Mutating a minibinder against the UPF0122 protein Dpep_1842

The surface that this 63-residue minibinder covered on Dpep_1842, a UPF0122 protein from Dethiosulfovibrio, was built mostly from helices. It offered a long stretch of aliphatic and aromatic side chains, along with several acidic ones. All structures and effects on binding described here were predicted by computer, not measured.

Target sequence, possibly one domain of the protein: MDANKLDRRFYIAGLYDLYGPVLTEKQRRIYEMHDLQDLSLSEISDELGISRQGISDQLQRARDRLDELENLLGFFERSAAWDGVYADVLRLVDLERDRLPSDFISEIRAILSEVD

Starting binder: RRRSRRFSTREERREYRKKIFRATVKLHALIIRYAKRIGGDPEQIAEMEARLALERGVLAQLQ

Predicted complex (target, then binder):
Amino acid sequence: MDANKLDRRFYIAGLYDLYGPVLTEKQRRIYEMHDLQDLSLSEISDELGISRQGISDQLQRARDRLDELENLLGFFERSAAWDGVYADVLRLVDLERDRLPSDFISEIRAILSEVD
Amino acid sequence: RRRSRRFSTREERREYRKKIFRATVKLHALIIRYAKRIGGDPEQIAEMEARLALERGVLAQLQ
Repeated sequence: MDANKLDRRFYIAGLYDLYGPVLTEKQRRIYEMHDLQDLSLSEISDELGISRQGISDQLQRARDRLDELENLLGFFERSAAWDGVYADVLRLVDLERDRLPSDFISEIRAILSEVD
Repeated sequence: RRRSRRFSTREERREYRKKIFRATVKLHALIIRYAKRIGGDPEQIAEMEARLALERGVLAQLQ
């Protein structure tokens, strides 16, 4: 068993948790049945009445769409680093308090507090 | 304030990441306003605005 394939599965699952709503309803259902519930292509085919090749095609399209969005936005990767970004921004705001406009500082603090 | 946690449900993970996405989009919008305020490069500002529009479109789909 290739450790890189396991890492890839966890990575795609993370993208799905974030971007899943941009997929079609069919794609979400098939992805969840296969990758999250471990149903085989034959089991999904029997359940949904779609050919095994159709299921495989939809899985590939779903994974490709998730990858495409992350390549464009990089947001899943940024969210994983958020704790460091949060701390750095707060530290910089405190250091630069006298140089930054007070309304700008207030807005930054408000935005950061929404994540907690 | 620092947040690192393992989530027990997909809903909790998605909501947390969605909060971060929303905050990032708001920070990008704020940076653009500040860049305009200080007379920043119009071409760079236009690129930032185009990226922000893409981010907002995706965020709207995430609900």

The binder's first helix ran from target D17 past F75 and W82 to I111 and F104, while its second lay against target L18, P21 and L73. Each variant was compared with the template, the best design up to that point, initially the starting binder.

The first variant combined R13Y, R33V, Y34W and V58Y, and its predicted effect was strongly negative. In the template, R13 had grazed target D17, R33 had formed a salt bridge with target E107, Y34 had rested on target P101 and F104, and V58 on target L73. Valine could not replace the salt bridge, and the larger rings may have fitted poorly, but the variant could not be placed reliably on the target, leaving the cause open.

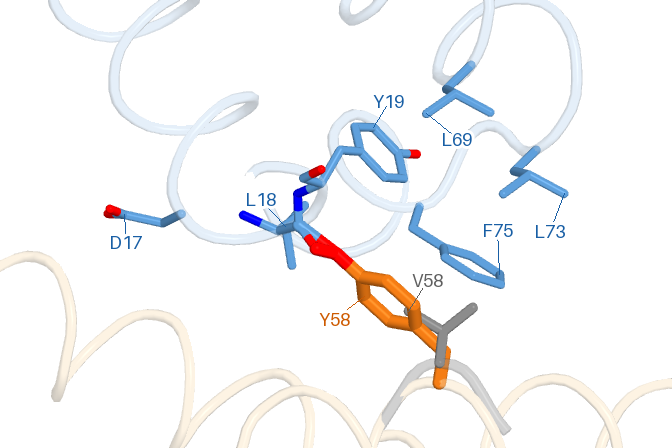
V58Y near target L18, Y19, L73 and F75, with the old side chain in gray, the new one in orange and target residues in blue. Each close-up shows one of several predicted models, with close polar atoms joined by dashes; the text goes by what most predictions agree on, which may be fewer bonds.

T24I, in the first helix, was predicted to improve binding. Threonine had touched only target F75, whereas isoleucine also reached target R78 and W82. Exchanging a hydroxyl for more hydrocarbon probably suited this aromatic neighborhood. Elsewhere, binder V58 gained contact with target Y19, and binder R1 stopped packing against target D116. This variant became the template.

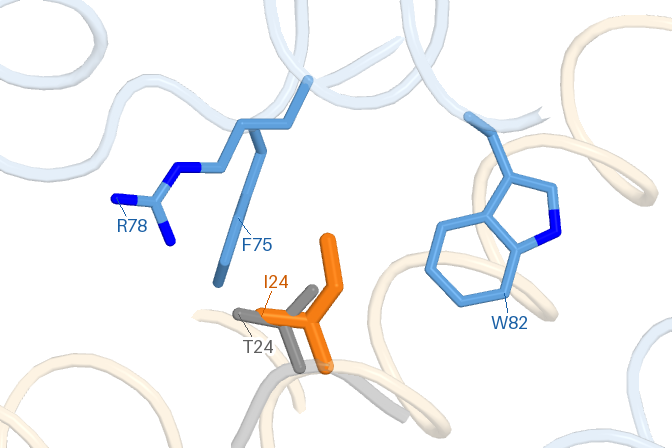
T24I beside target F75, R78 and W82.

R2T left predicted binding essentially unchanged and was not kept. The arginine, in the binder's N-terminal loop, had only brushed target D83, and threonine found no lasting partner. A hydrogen bond from binder R14 to the backbone of target D17 disappeared without evident cost.

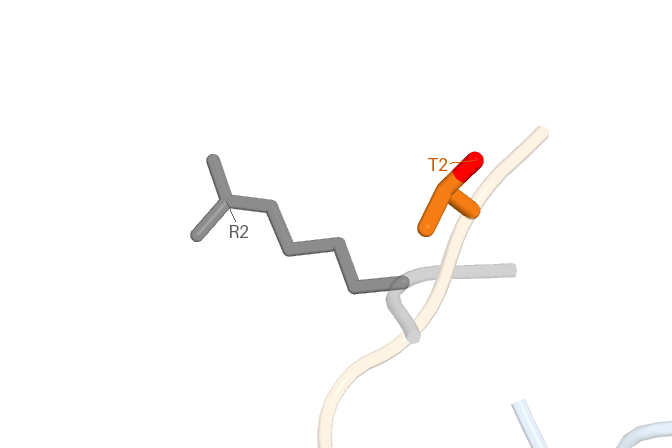
R2T, with no target residue near enough to be drawn.

The predicted effect of S4Y, in the same loop, was neutral. Neither serine nor tyrosine engaged the target consistently, so the ring apparently added little, although binder R3 picked up packing against target D116. Serine stayed.

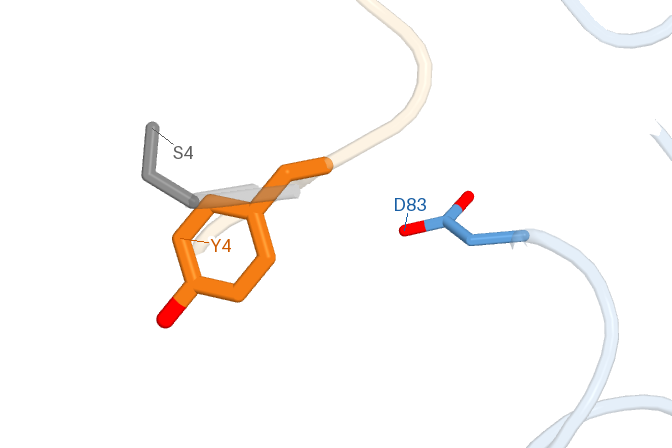
S4Y near target D83, with the old binder superimposed on the new pose.

In the second helix, L62V had a positive predicted effect and was carried forward. Leucine had contacted target L18, Y19 and P21, while valine retained only P21. The shorter side chain may have sat more comfortably at the helix end, but the contacts alone did not explain the gain.

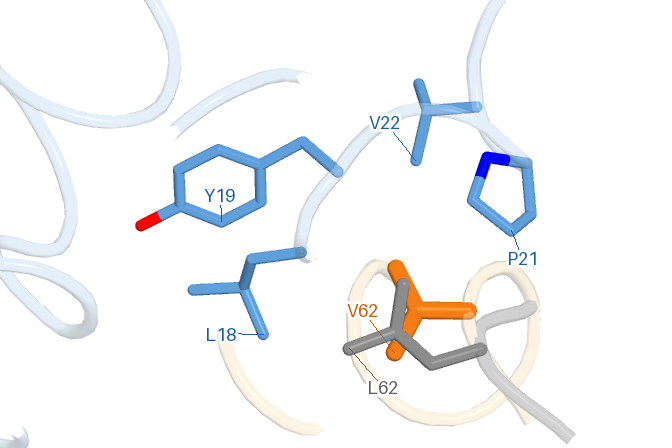
L62V beside target L18, Y19, P21 and V22.

I20V made no clear difference to predicted binding, and the template was retained. Both side chains lay against target S79 and W82 from the first helix, suggesting that isoleucine's extra carbon was dispensable. Binder L27 lost contact with target I108, as did binder L54 with target L72.

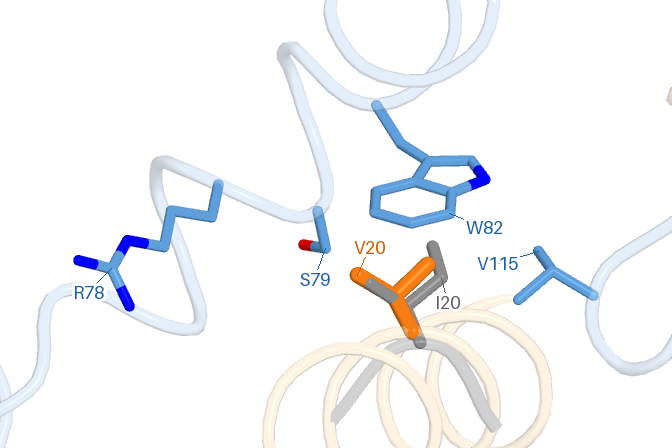
I20V among target R78, S79, W82 and V115.

Together, Y16F, L27F, R33Y and E55T were predicted to impair binding severely. Binder positions 16 and 55 kept their respective partners, target V115 and F75. F27 added target W82 and L112 to leucine's contacts with I108 and I111, while Y33 gave up the salt bridge to target E107. Binder I24 also lost target W82, and binder R51 its hydrogen bond to the backbone of target L73. Crowding and the missing charge pair were both plausible causes. The set was discarded.

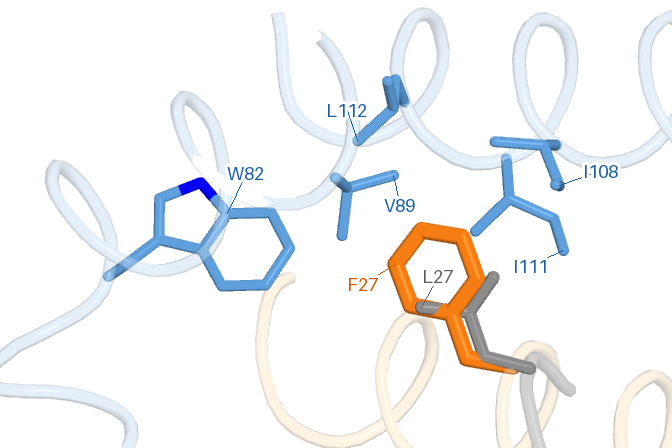
L27F, from the combined variant, among target W82, I108, I111 and L112.

A23H alone had a strongly negative predicted effect. The alanine, in the first helix, had made glancing contact with target W82, I111 and V115, and histidine yielded no dependable model of the complex. The likeliest reading was that a gap adequate for a methyl group could not accept a polar ring.

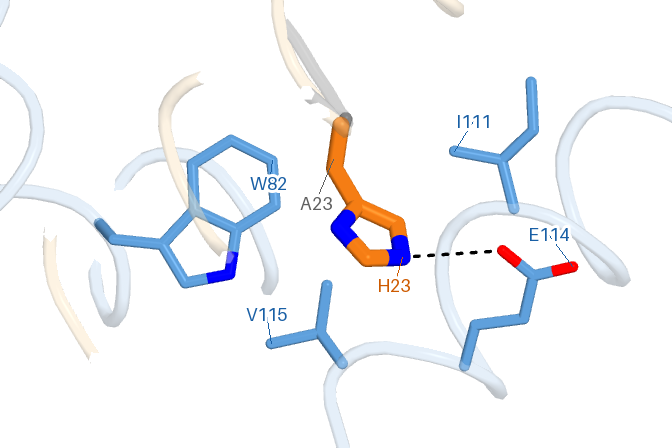
A23H facing target W82, I111, E114 and V115.

E55R, in the second helix, was predicted to impair binding greatly. Like glutamate, arginine lay against target F75, and it added a hydrogen bond to the backbone of target L73. However, it brought a positive charge close to target R78, and repulsion may have outweighed that bond. Binder R17, I24 and L27 also lost contact with target S79, R78 and I108, respectively.

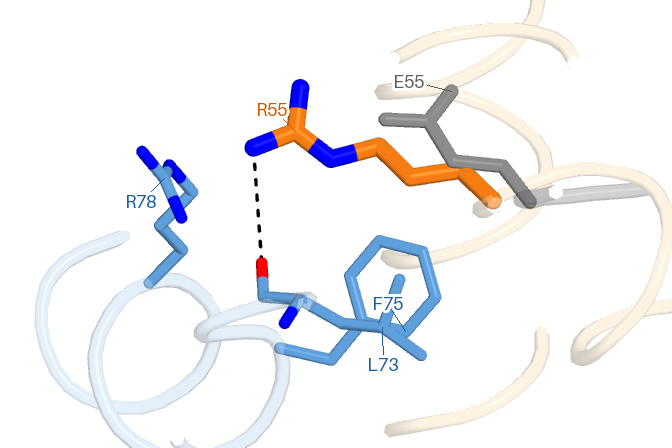
E55R beside target L73, F75 and R78.

When L27F was tested by itself, the predicted effect was negative. The ring again extended beyond target I108 and I111 to W82 and L112, and binder I24 again lost target W82, so its bulk probably disturbed neighboring packing. The penalty was smaller than in the earlier combination, implying that the accompanying mutations had added harm.

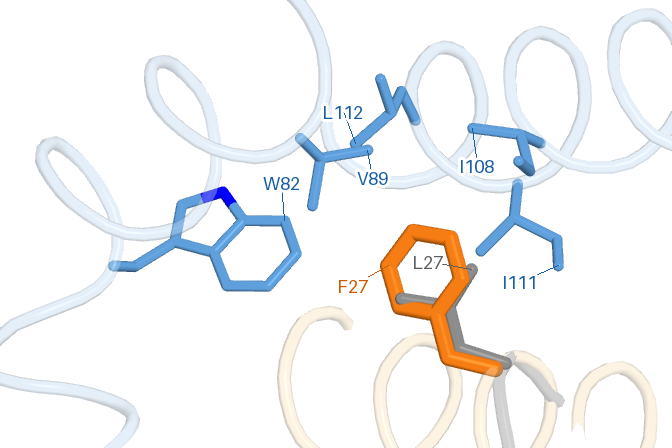
L27F alone among target W82, V89, I108, I111 and L112.

The combination of Y16F, I20V, L30A and A35L, all in the first helix, was predicted to improve binding. F16 kept target V115 and gained target W82, a reasonable neighbor for a nonpolar ring, while V20 preserved the contacts with target S79 and W82. L30 had touched target F104, E107 and I108, but alanine met only E107. Position 35 had no regular partner before or after, and binder Y34 gained target L100. Less bulk at position 30 may have let the helix settle, though no single mutation could be credited. All four entered the template.

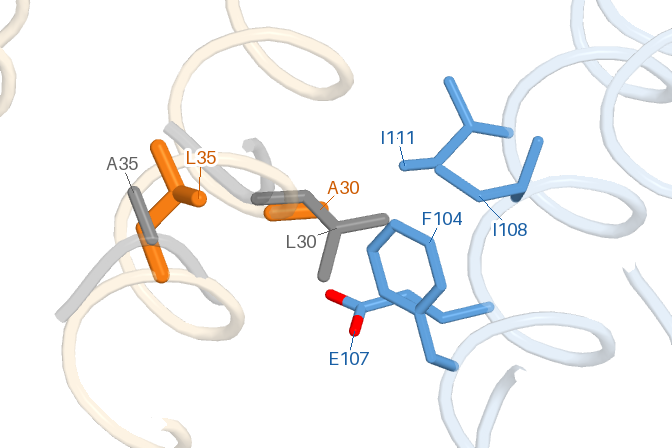
L30A and A35L, shown with target F104, E107, I108 and I111.

L54F had a neutral predicted effect and was not adopted. In this template the second-helix leucine lacked a consistent partner, whereas phenylalanine reached target L72 and L73. The added hydrophobic contact brought no apparent benefit.

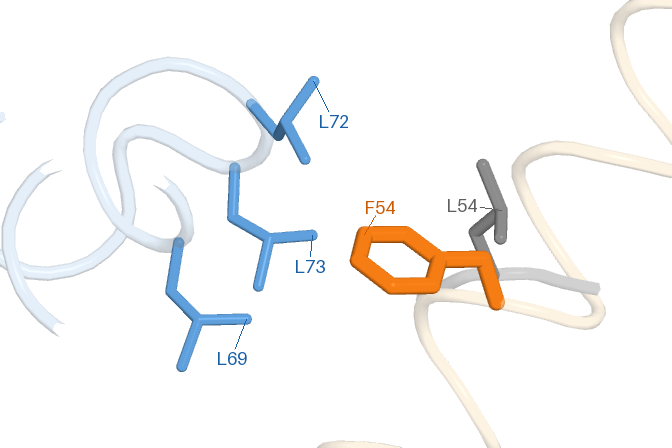
L54F near target L69, L72 and L73.

R2T, repeated on the newer template, was predicted neither to improve nor to impair binding. Neither residue held on to the target from this loop position, and arginine remained.

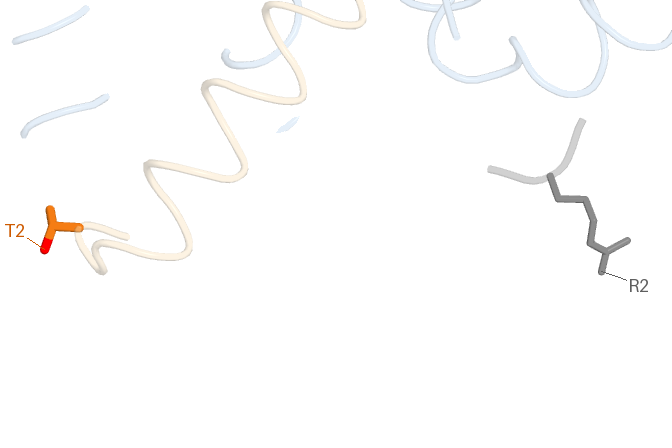
R2T with the old binder superimposed on the new pose and no target residue close enough to show.

For R1P, the predicted effect was negligible. The terminal arginine had contacted target Y86 and D116 in the starting design but no longer did so reliably, which probably left little to lose. Proline made no stable contact either, although binder V62 gained target Y19. The template stood.

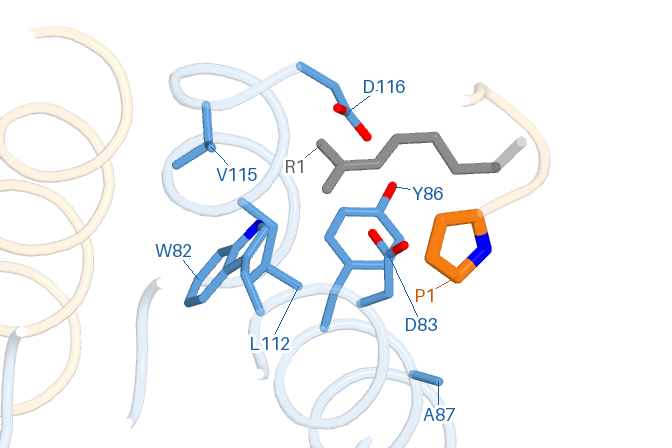
R1P with target residues including D83, Y86, V115 and D116.

V20T left predicted binding about the same and was set aside. Threonine, similar to valine in shape, kept the contacts with target S79 and W82, so the site seemed to tolerate a hydroxyl. Binder F21, A23 and V62 gained packing against target L18, W82 and Y19, respectively.

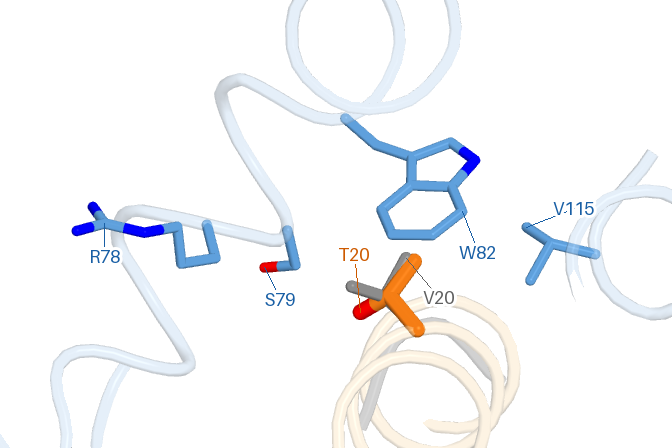
V20T among target R78, S79, W82 and V115.

At the next position, F21I had no appreciable predicted effect. Isoleucine kept phenylalanine's contact with target F75 and added target L18. Binder V25 and V58 also reached target F75 as binder I24 left it, suggesting that hydrophobic packing was merely redistributed. Phenylalanine was retained.

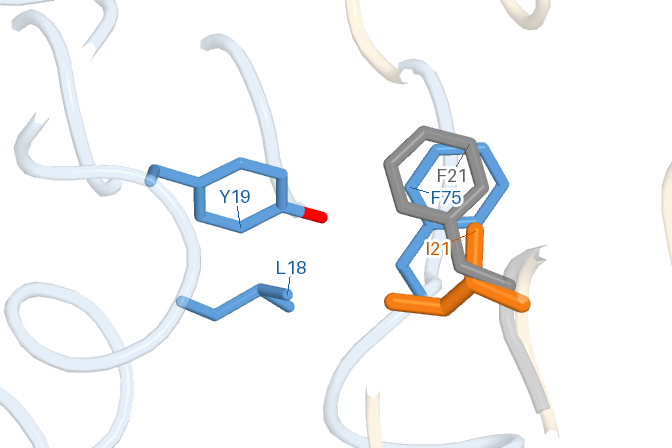
F21I beside target L18, Y19 and F75.

The prediction for L27M was neutral, and leucine stayed. Methionine kept target I108 and I111 and extended to L112 without meeting W82, its flexible chain perhaps fitting where the rigid ring had not. Binder A30 and I31 gained target F104, while binder K26 lost packing against target E114.

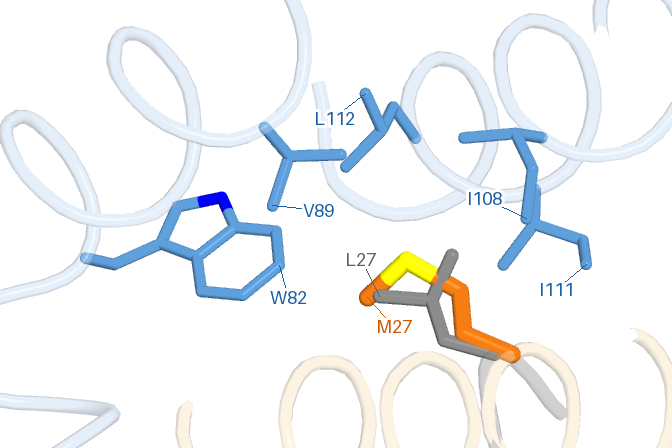
L27M among target W82, I108, I111 and L112.

A variant carrying R3L, A30G, R33Q and Q61F was predicted to impair binding sharply. Binder position 3 traded a faint contact with target D116 for one with D83. Where alanine had rested on target E107, G30 only skimmed it and F104, and Q33 lost the salt bridge to target E107. F61 added target P21 to glutamine's contact with V22, and binder K19 gained target V115. The lost charge pair and glycine's tendency to destabilize helices were likely contributors, but neither was isolated.

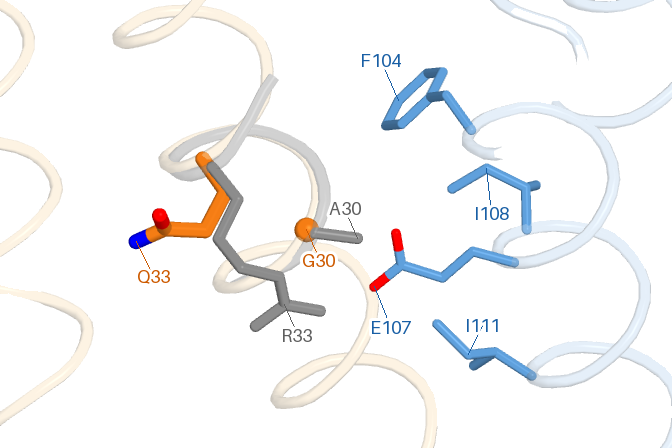
A30G and R33Q near target F104, E107, I108 and I111.

The best design overall therefore carried Y16F, I20V, T24I, L30A, A35L and L62V. Together these mutations were predicted to improve binding greatly over the start, and the interface was modelled with confidence.

Final binder: RRRSRRFSTREERREFRKKVFRAIVKLHAAIIRYLKRIGGDPEQIAEMEARLALERGVLAQVQ

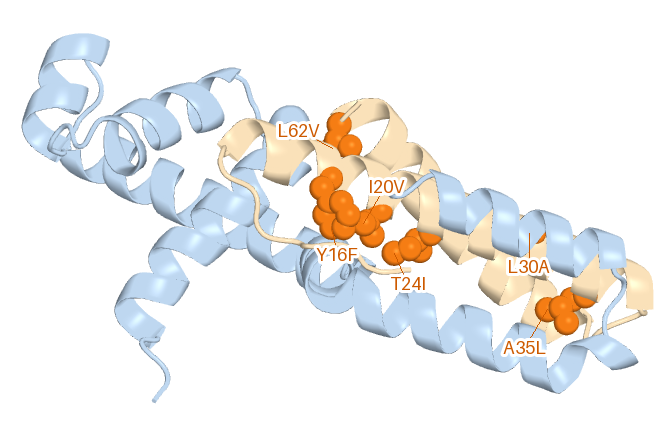
The final complex, with the target in pale blue, the binder in pale orange and side chains that differ from the start as orange spheres.

The predictions favored a binder with a hydrophobic face of moderate bulk. On the first helix, F16, V20, F21, I24 and L27 covered target F75, W82, I108, I111 and V115, with isoleucine preferred to threonine at position 24. Position 20 accepted any of the beta-branched residues, position 21 phenylalanine or isoleucine, and position 27 leucine or methionine. Alanine served at positions 23 and 30, and binder Y34 covered target L100, P101 and F104. On the second helix, V58 met target Y19 and L73, and valine was preferred to leucine at position 62, against target P21.

Around this face, the favored design paired binder R10, K26, R33 and R37 with target D17, E114, E107 and D103, respectively. Every variant lacking R33 fared far worse, although each had other mutations too. Single mutations in the N-terminal loop offered no predicted gain. The predictions argued against histidine at binder position 23, phenylalanine at 27, arginine at 55 near target R78 and, less certainly, glycine at 30, favoring side chains of suitable size and charge over those that simply touched more of the target.